# Reading a nanobody interface, change by change

The starting design is a 113-residue nanobody modelled against UPF0235 protein A3E88_03555 from Legionellales bacterium RIFCSPHIGHO2_12_FULL_35_11. All structures and outcomes here are computed, and none has been confirmed by experiment.

Target sequence: MKSDLQLKIYLQPGAKKSEIVGKHGECVKIKVQSQPVDGKANEALINFLSEKFSIAKSSISITAGLKSRFKTICIKNCDEQCGIQIQKILNGEL

Starting nanobody: EVQLVESGGGVVQPGGSLRLSCVASRISVEDNIMAWYRQTPGNQRDWLATIFNLALTSYADSVKGRFTVSRDNAKNTVYLQMNSLRPEDTALYYCRDLNHNYWGQGTLVTVSS

The two are predicted to dock like this:
């Protein structure tokens, strides 16, 4: 069954390297290598998630928090196996 | 063996709210993928929502914006918050552990005018 996944992010721009940090409250904390200006952090986040999860950028959108460090991400058309794989990556199990 | 026990079902008027609970034993809800389903008589179980073990959730289109899945790891419990309930939400609600394919016994929700 395919569905859209919702992922809650705490985003920290300005890092030397993009990386998944771990749990941050009810979010996952992600650092990105970018300036926090004019959507560059958002663009870096989408690029990083696309590479990290091996999914198309077009499948990833920011549905809330465009101007906030607290963001909600939608990942489109992700079946159960895709969701399990993403969860393993977020936990550092891959 | 894994045991999942749902509770919180009952009779509610249209537009009302209920919160269902699913208490797990012998597994950690923090470490497992948990889901909610519902079933009406004569039909297969319909998937409603999934909560993955870190900040990731998904919802069926029929319940998006009305239902919220969450968990309390200290109580080893998964919740389904149901708002803006409608008569078509009347069903037996099940909790499921996707990693081990275990199901609870269900809790009945009746939405009647």
């Amino acid at each position: 069954m395919k569905s859209d996944l919702q992922l809650k992010i705490y985003l920290q721009p300005g890092a030397k390297k993009s990386e998944i940090v771990g749990k941050h409250g009810e979010c996952v904390k992600i650092k990105v290598q970018s300036q926090p200006v004019d959507g560059k952090a958002n663009e870096a986040l989408i690029n990083f998630l696309s590479e990290k999860f091996s999914i198309a950028k077009s499948s990833i959108s920011i549905t809330a928090g465009l101007k906030s460090r607290f963001k909600t991400i939608c990942i489109k058309n992700c079946d159960e196996q895709c969701g399990i794989q993403i969860q393993k990556i977020l936990n550092g199990e891959l | 063996e894994v045991q999942l026990v749902e509770s919180g079902g009952g009779v509610v008027q249209p537009g009302g709210s209920l919160r269902l609970s699913c208490v797990a034993s012998r597994i950690s809800v923090e470490d497992n993928i948990m889901a909610w389903y519902r079933q009406t008589p004569g039909n297969q179980r319909d998937w409603l929502a999934t909560i993955f073990n870190l900040a990731l959730t998904s919802y069926a289109d029929s319940v998006k914006g009305r239902f919220t899945v969450s968990r309390d790891n200290a109580k080893n419990t998964v919740y389904l918050q149901m708002n803006s309930l409608r008569p078509e939400d009347t069903a037996l609600y099940y909790c499921r552990d996707l990693n081990h394919n275990y199901w609870g016994q269900g809790t009945l929700v009746t939405v009647s005018s």

Numbering runs sequentially along each chain, without an antibody scheme. The binder's CDR2 makes most of the contacts. Its Ala55 and Thr57 pair backbone to backbone with Lys8 and Gln6 in a target strand. Its Phe52, Asn53, Leu54 and Leu56 meet the neighbouring target helix, around Gly83 to Asn91. Each step is compared with the parent sequence, the best design up to that point.

## Step 1. N53Y and L54T

What happens with an aromatic ring at binder position 53 and a smaller, polar residue at 54?

Prediction: The pair strongly destabilizes the complex. In the parent, Asn53 hydrogen-bonds to target Gln87 and Asn91, while Leu54 rests against target Lys23 and Leu90. The variant has no reliable placement, so neither change can be singled out.

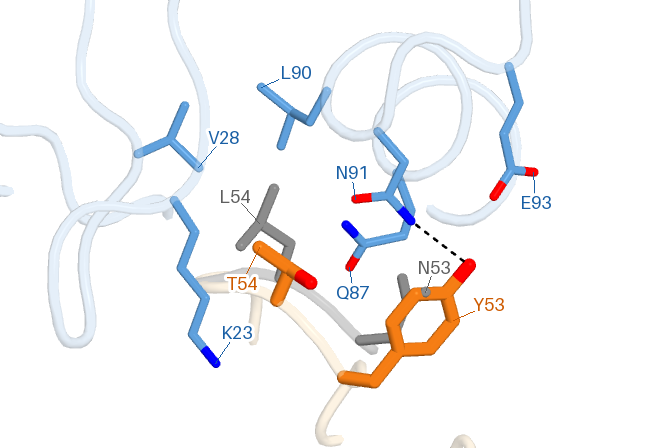
L54T and N53Y near target Lys23, Gln87, Leu90 and Asn91, with old side chains gray, new ones orange and target residues blue. In every panel, a dashed line is a polar contact in that particular model; the description keeps to bonds found in a majority of the models.

## Step 2. N53T, L56H and T57L

How does CDR2 take these three changes together?

Prediction: The design ranks far worse, and its docking is uncertain. Binder Leu56 normally lies among target Leu5, Leu7 and Ile86. A polar histidine may suit those hydrocarbon neighbours poorly, though the other changes could contribute.

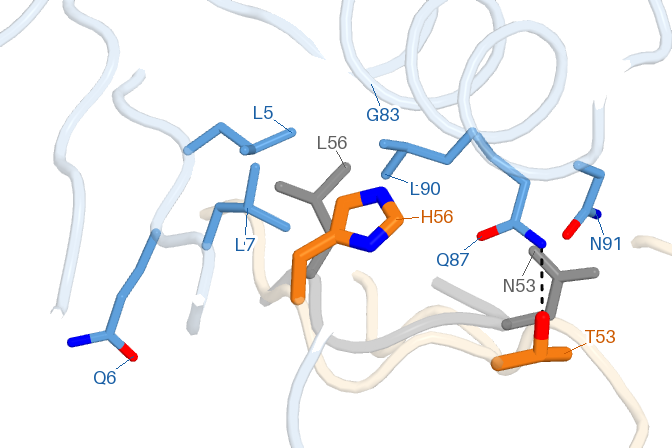
L56H and N53T beside target Leu5, Leu7, Gln87 and Asn91.

## Step 3. S58G

What if binder position 58, in CDR2, has no side chain?

Prediction: This is expected to boost binding, and S58G enters the parent sequence. Serine lies against target Leu5, whereas glycine only grazes Asp4 and Leu5. Next door, binder Tyr59 gains a backbone hydrogen bond with target Asp4. Glycine's small size and flexibility may let the strand pairing extend.

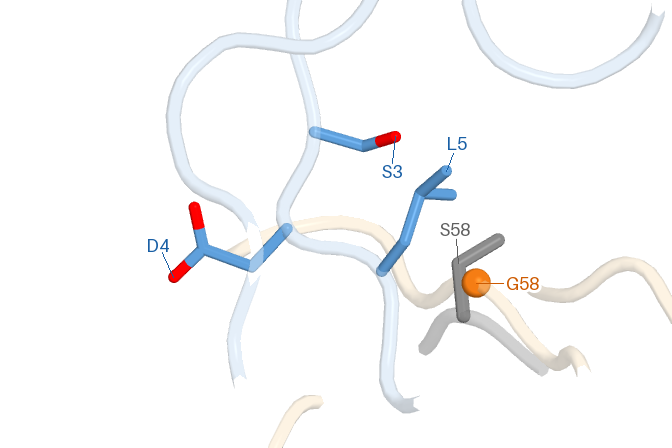
S58G next to target Ser3, Asp4 and Leu5.

## Step 4. N99R

Does a positive charge in CDR3 matter?

Prediction: The ranking is essentially unchanged, and the parent stays. Neither asparagine nor arginine at binder position 99 holds a lasting contact with the target, so the charge apparently has no partner here.

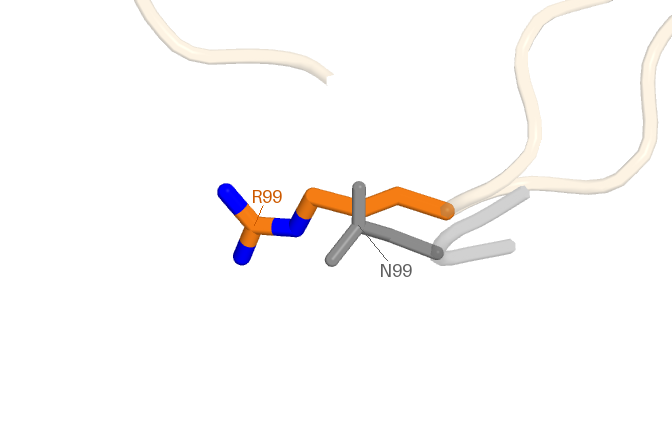
N99R, with no target residue near enough to draw.

## Step 5. N53I, L54F and A55G

What comes of two larger hydrophobic residues followed by a glycine?

Prediction: Binding is expected to diminish sharply. Binder Ile53 and Phe54 both reach target Asn91, but Gly55 lacks alanine's backbone bond with target Lys8 and its contacts with Cys27 and Val28. The Tyr59 bond to target Asp4 also goes. Weaker strand pairing plausibly outweighs the added surface.

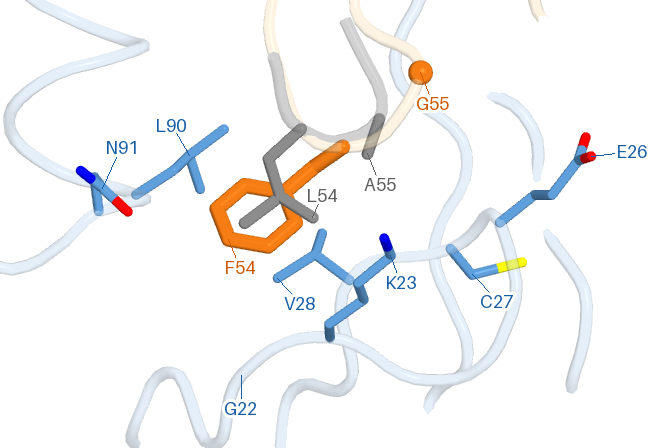
L54F and A55G among target Lys23, Cys27, Val28 and Leu90.

## Step 6. G58H

How does histidine compare with glycine at binder position 58?

Prediction: It ranks worse. His58 hydrogen-bonds to target Ser3 and the Cys78 backbone, and touches Leu5 and Asp79. Meanwhile, binder Asn53 and Leu54 lose their backbone bonds to target Gln87, although Asn53 gains a side-chain bond there. The ring may shift the loop's seating.

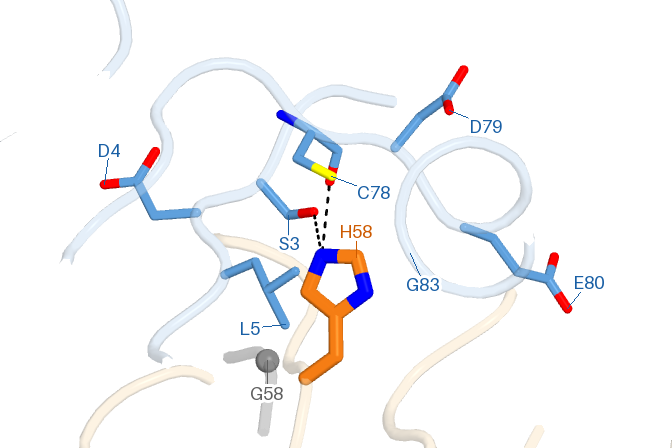
G58H near target Ser3, Leu5, Cys78 and Asp79.

## Step 7. F52N and Y59L

What follows from replacing these two aromatic residues in CDR2?

Prediction: The complex is greatly destabilized, with no dependable pose. In the parent, Phe52 covers target Gly83, Ile84 and Gln87, a surface that small, polar asparagine would probably cover poorly. Tyr59 bonds through its backbone, which leucine shares, but the two effects are not separated.

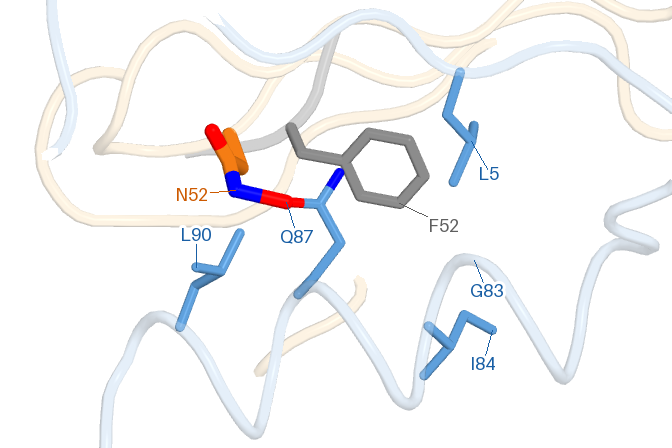
F52N facing target Gly83, Ile84 and Gln87.

## Step 8. L56S and L98P

How does the binder fare with serine in CDR2 and proline in CDR3?

Prediction: It ranks much worse. Ser56 still meets target Leu5 and Leu7 but cannot reach Ile86 or Gln87. Position 98 merely brushes target Glu80 before and after. An underfilled hydrophobic site is a likely cost, although proline could also reshape CDR3.

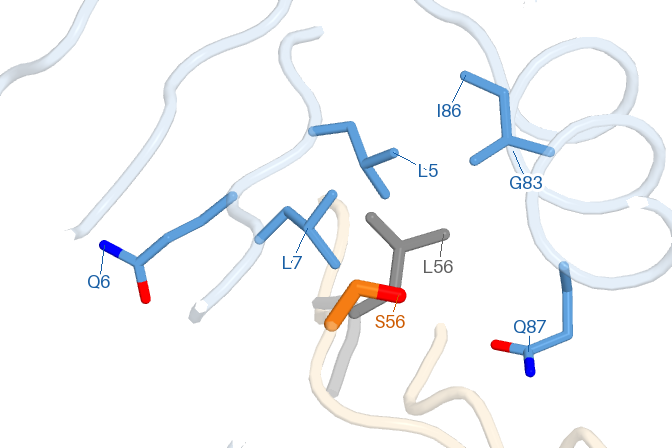
L56S among target Leu5, Leu7, Ile86 and Gln87.

## Step 9. G58L

What about a hydrophobic side chain at binder position 58?

Prediction: Leucine diminishes binding. It adds contact with target Ser3, Leu5, Asp79 and Glu80, yet binder Leu54 loses its backbone bond to target Gln87, as it does with His58. Glycine outranks serine, histidine and leucine, suggesting that room matters most here.

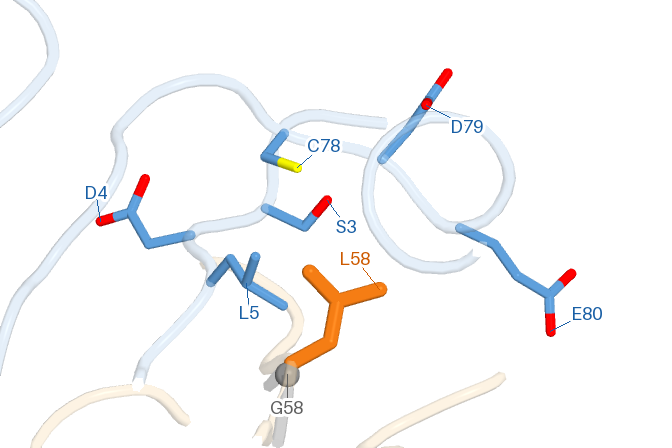
G58L beside target Ser3, Leu5, Asp79 and Glu80.

## Step 10. T57L

What does leucine do in place of binder Thr57?

Prediction: The design ranks about level with the parent sequence, which is retained. Leu57 keeps the backbone bond with target Gln6 and also leans against that residue. The main chain seems to supply the important contact.

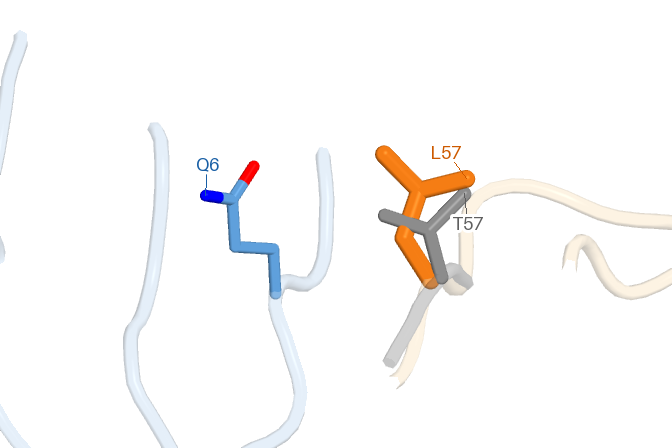
T57L alongside target Gln6.

## Step 11. L56I and T57Y

How do a leucine isomer and an adjacent aromatic ring perform?

Prediction: Together they destabilize the complex. Binder Ile56 trades target Ile86 for Leu90, while Tyr57 keeps the Gln6 backbone bond and reaches target Lys8. Binder Ala55 loses target Val28. Isoleucine branches closer to the backbone and may fit less well, but tyrosine could share the cost.

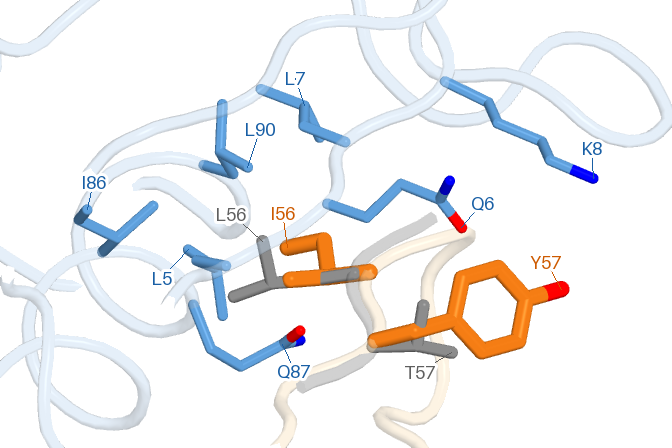
L56I and T57Y near target Leu5, Gln6, Lys8 and Ile86.

## Step 12. F52L, N53S and L56I

Where do three fairly conservative CDR2 changes lead?

Prediction: The variant ranks worse. Binder Leu52 contacts target Ile86 instead of Ile84, Ser53 retains only its backbone bond to target Gln87, and Ile56 again misses Ile86. Binder Ala55 loses its bond with target Lys8, so these modest changes together appear to disturb the strand pairing.

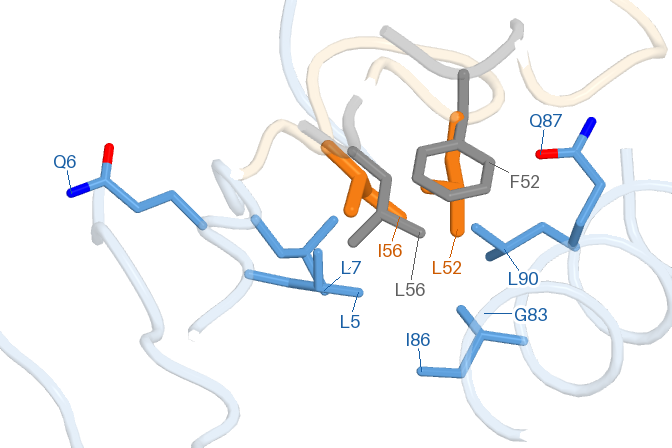
L56I and F52L against target Leu5, Leu7, Ile86 and Gln87.

## Step 13. F52S and L56Y

What if the aromatic ring moves from binder position 52 to 56?

Prediction: Expected binding diminishes drastically, and no trustworthy arrangement emerges. Serine could leave the target helix near Gly83 uncovered, and tyrosine could crowd target Leu5, Leu7 and Ile86. Both explanations remain guesses.

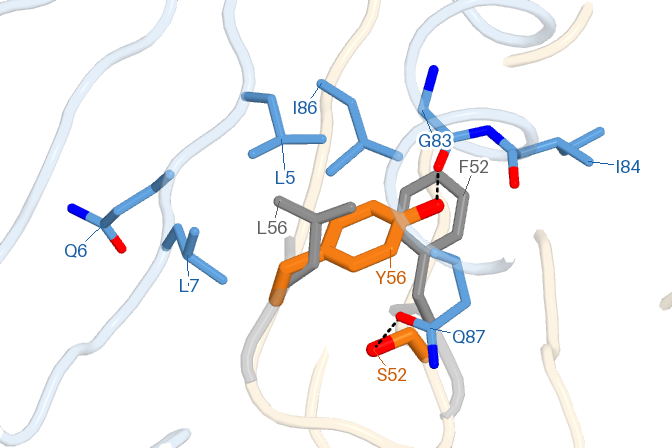
L56Y and F52S near target Leu5, Leu7, Gly83 and Ile86.

## Step 14. F52Y and N53H

What is the effect of polar rings at binder positions 52 and 53?

Prediction: Stability is about the same, so the parent stands. Tyr52 preserves phenylalanine's contacts with target Gly83, Ile84 and Gln87 and adds Leu5. His53 meets target Gln87 much as asparagine does. Keeping a flat ring at 52 probably preserves the fit.

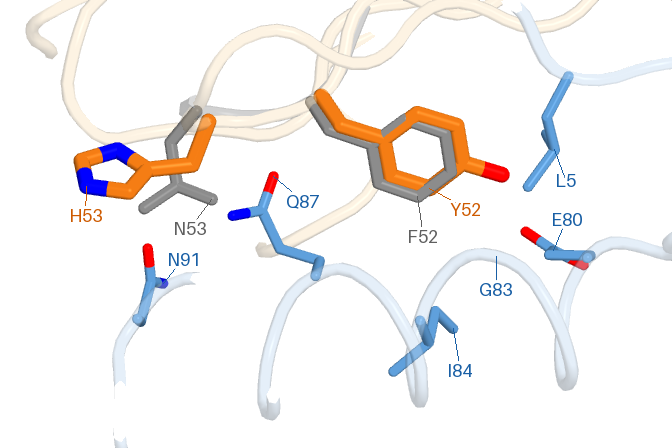
F52Y and N53H beside target Gly83, Ile84, Gln87 and Asn91.

## Step 15. N53T and L98V

How do compact, branched residues in CDR2 and CDR3 fare?

Prediction: The pair stabilizes the complex and is carried forward. Binder Thr53 keeps the backbone bond to target Gln87 and adds a hydrogen bond to Asn91. Val98, like leucine, only skims target Glu80, but binder Arg96 now forms a salt bridge with it. Either change could be responsible. N53T also appears in step 2, so its companions evidently matter.

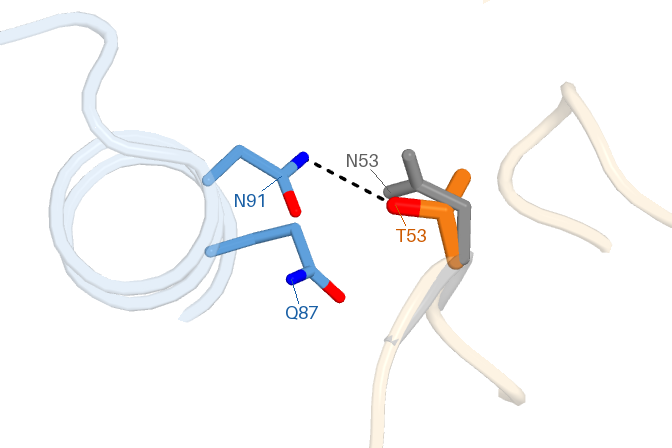
N53T next to target Gln87 and Asn91.

## Step 16. T57R

How does a long, charged side chain do at binder position 57?

Prediction: Arginine ranks worse. The backbone bond with target Gln6 survives, but the charge finds no partner. Binder Leu54 loses its bond to target Gln87 and Ala55 loses target Val28, hinting at a shifted loop.

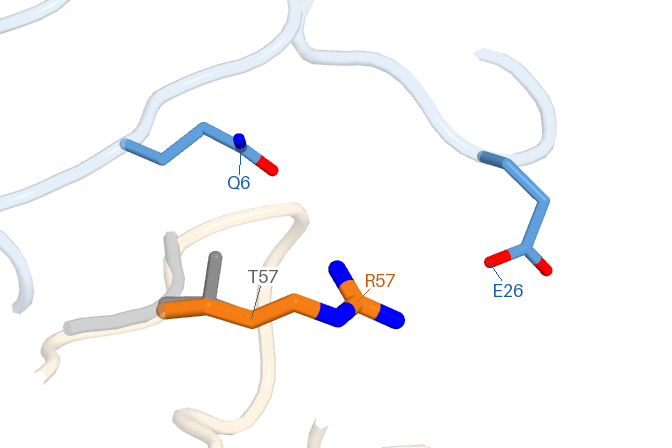
T57R near target Gln6 and Glu26.

## Step 17. F52N, L54I and L56F

What happens when these three hydrophobic CDR2 residues all change?

Prediction: The complex is severely destabilized and cannot be placed with confidence. Asparagine removes the ring from the target helix, while phenylalanine brings extra bulk to the site at target Leu5, Leu7 and Ile86. Either could hurt, and the part played by L54I is unresolved.

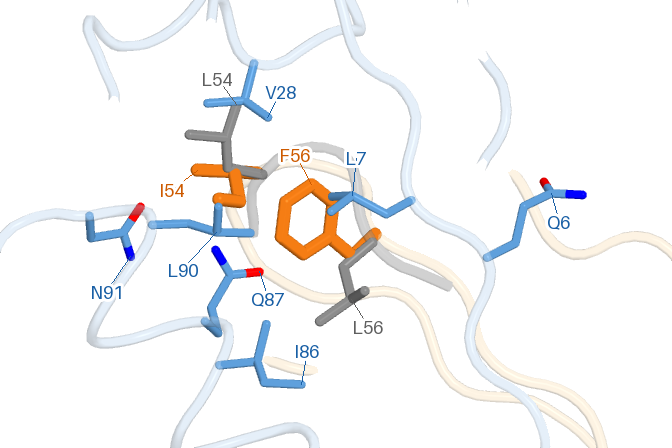
L56F and L54I near target Leu7, Val28, Ile86 and Leu90, with the variant laid onto the earlier design's pose.

## Step 18. L54P, T57I and N99R

What do proline and isoleucine in CDR2 do alongside arginine in CDR3?

Prediction: The combination boosts binding and becomes the parent sequence. Binder Pro54 gives up leucine's contacts with target Lys23, Val28 and Gln87, only grazing Glu26. Ile57 keeps the Gln6 backbone bond. Arg99 now hydrogen-bonds to target Gln87, and binder Ile33 settles against target Ile84 and Gln87. Proline may stiffen the loop in a pose that brings CDR3 within reach. N99R alone is neutral in step 4, and no single change can take the credit.

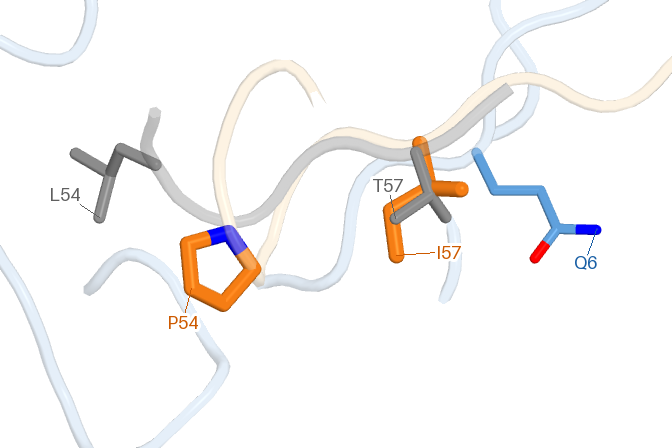
L54P and T57I with target Gln6, the old binder laid onto the new pose.

## Step 19. A55G and R99K

What results from removing a methyl group and exchanging one positive residue for another?

Prediction: The design ranks far worse. Binder Gly55 keeps the backbone bond with target Lys8 but loses Cys27. The shorter Lys99 makes no lasting contact, forfeiting the bond to target Gln87. Both losses may matter, as may glycine's added flexibility.

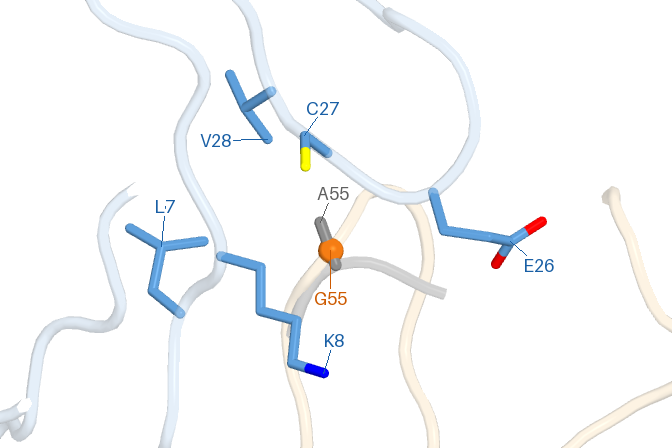
A55G beside target Lys8, Cys27 and Val28.

## The resulting design

The best design comes from step 18 and carries N53T, L54P, T57I, S58G, L98V and N99R. It ranks far better than the start, with a confidently predicted interface.

Final nanobody: EVQLVESGGGVVQPGGSLRLSCVASRISVEDNIMAWYRQTPGNQRDWLATIFTPALIGYADSVKGRFTVSRDNAKNTVYLQMNSLRPEDTALYYCRDVRHNYWGQGTLVTVSS

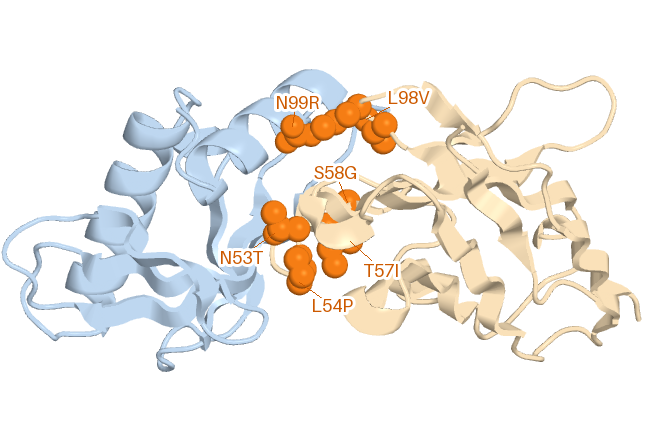
The whole final complex, with the target pale blue, the binder pale orange and side chains that differ from the start as orange spheres.

## What this target wants

The predictions favor a CDR2 that pairs with the target's strand while covering its helix. Binder positions 55 and 57 supply backbone bonds to target Lys8 and Gln6. Alanine at 55 adds contact with target Cys27, while 57 accepts threonine, leucine or isoleucine. Glycine is preferred at 58.

The favored hydrophobic core has an aromatic ring at binder position 52, over target Gly83, Ile84 and Gln87, and leucine at 56, against target Leu5, Leu7 and Ile86. Around it, the final model pairs binder Glu30 with target Lys23, Arg96 with target Glu80, and Arg99 with target Gln87. Thr53, Pro54 and Val98 are supported only in combination.

The predictions argue against bulk at 58 and arginine at 57. Designs that lose the ring at 52, replace Leu56 or put glycine at 55 also rank worse, though always with other changes present. Extra contacts are not enough when they appear to unsettle the loop's fit between strand and helix.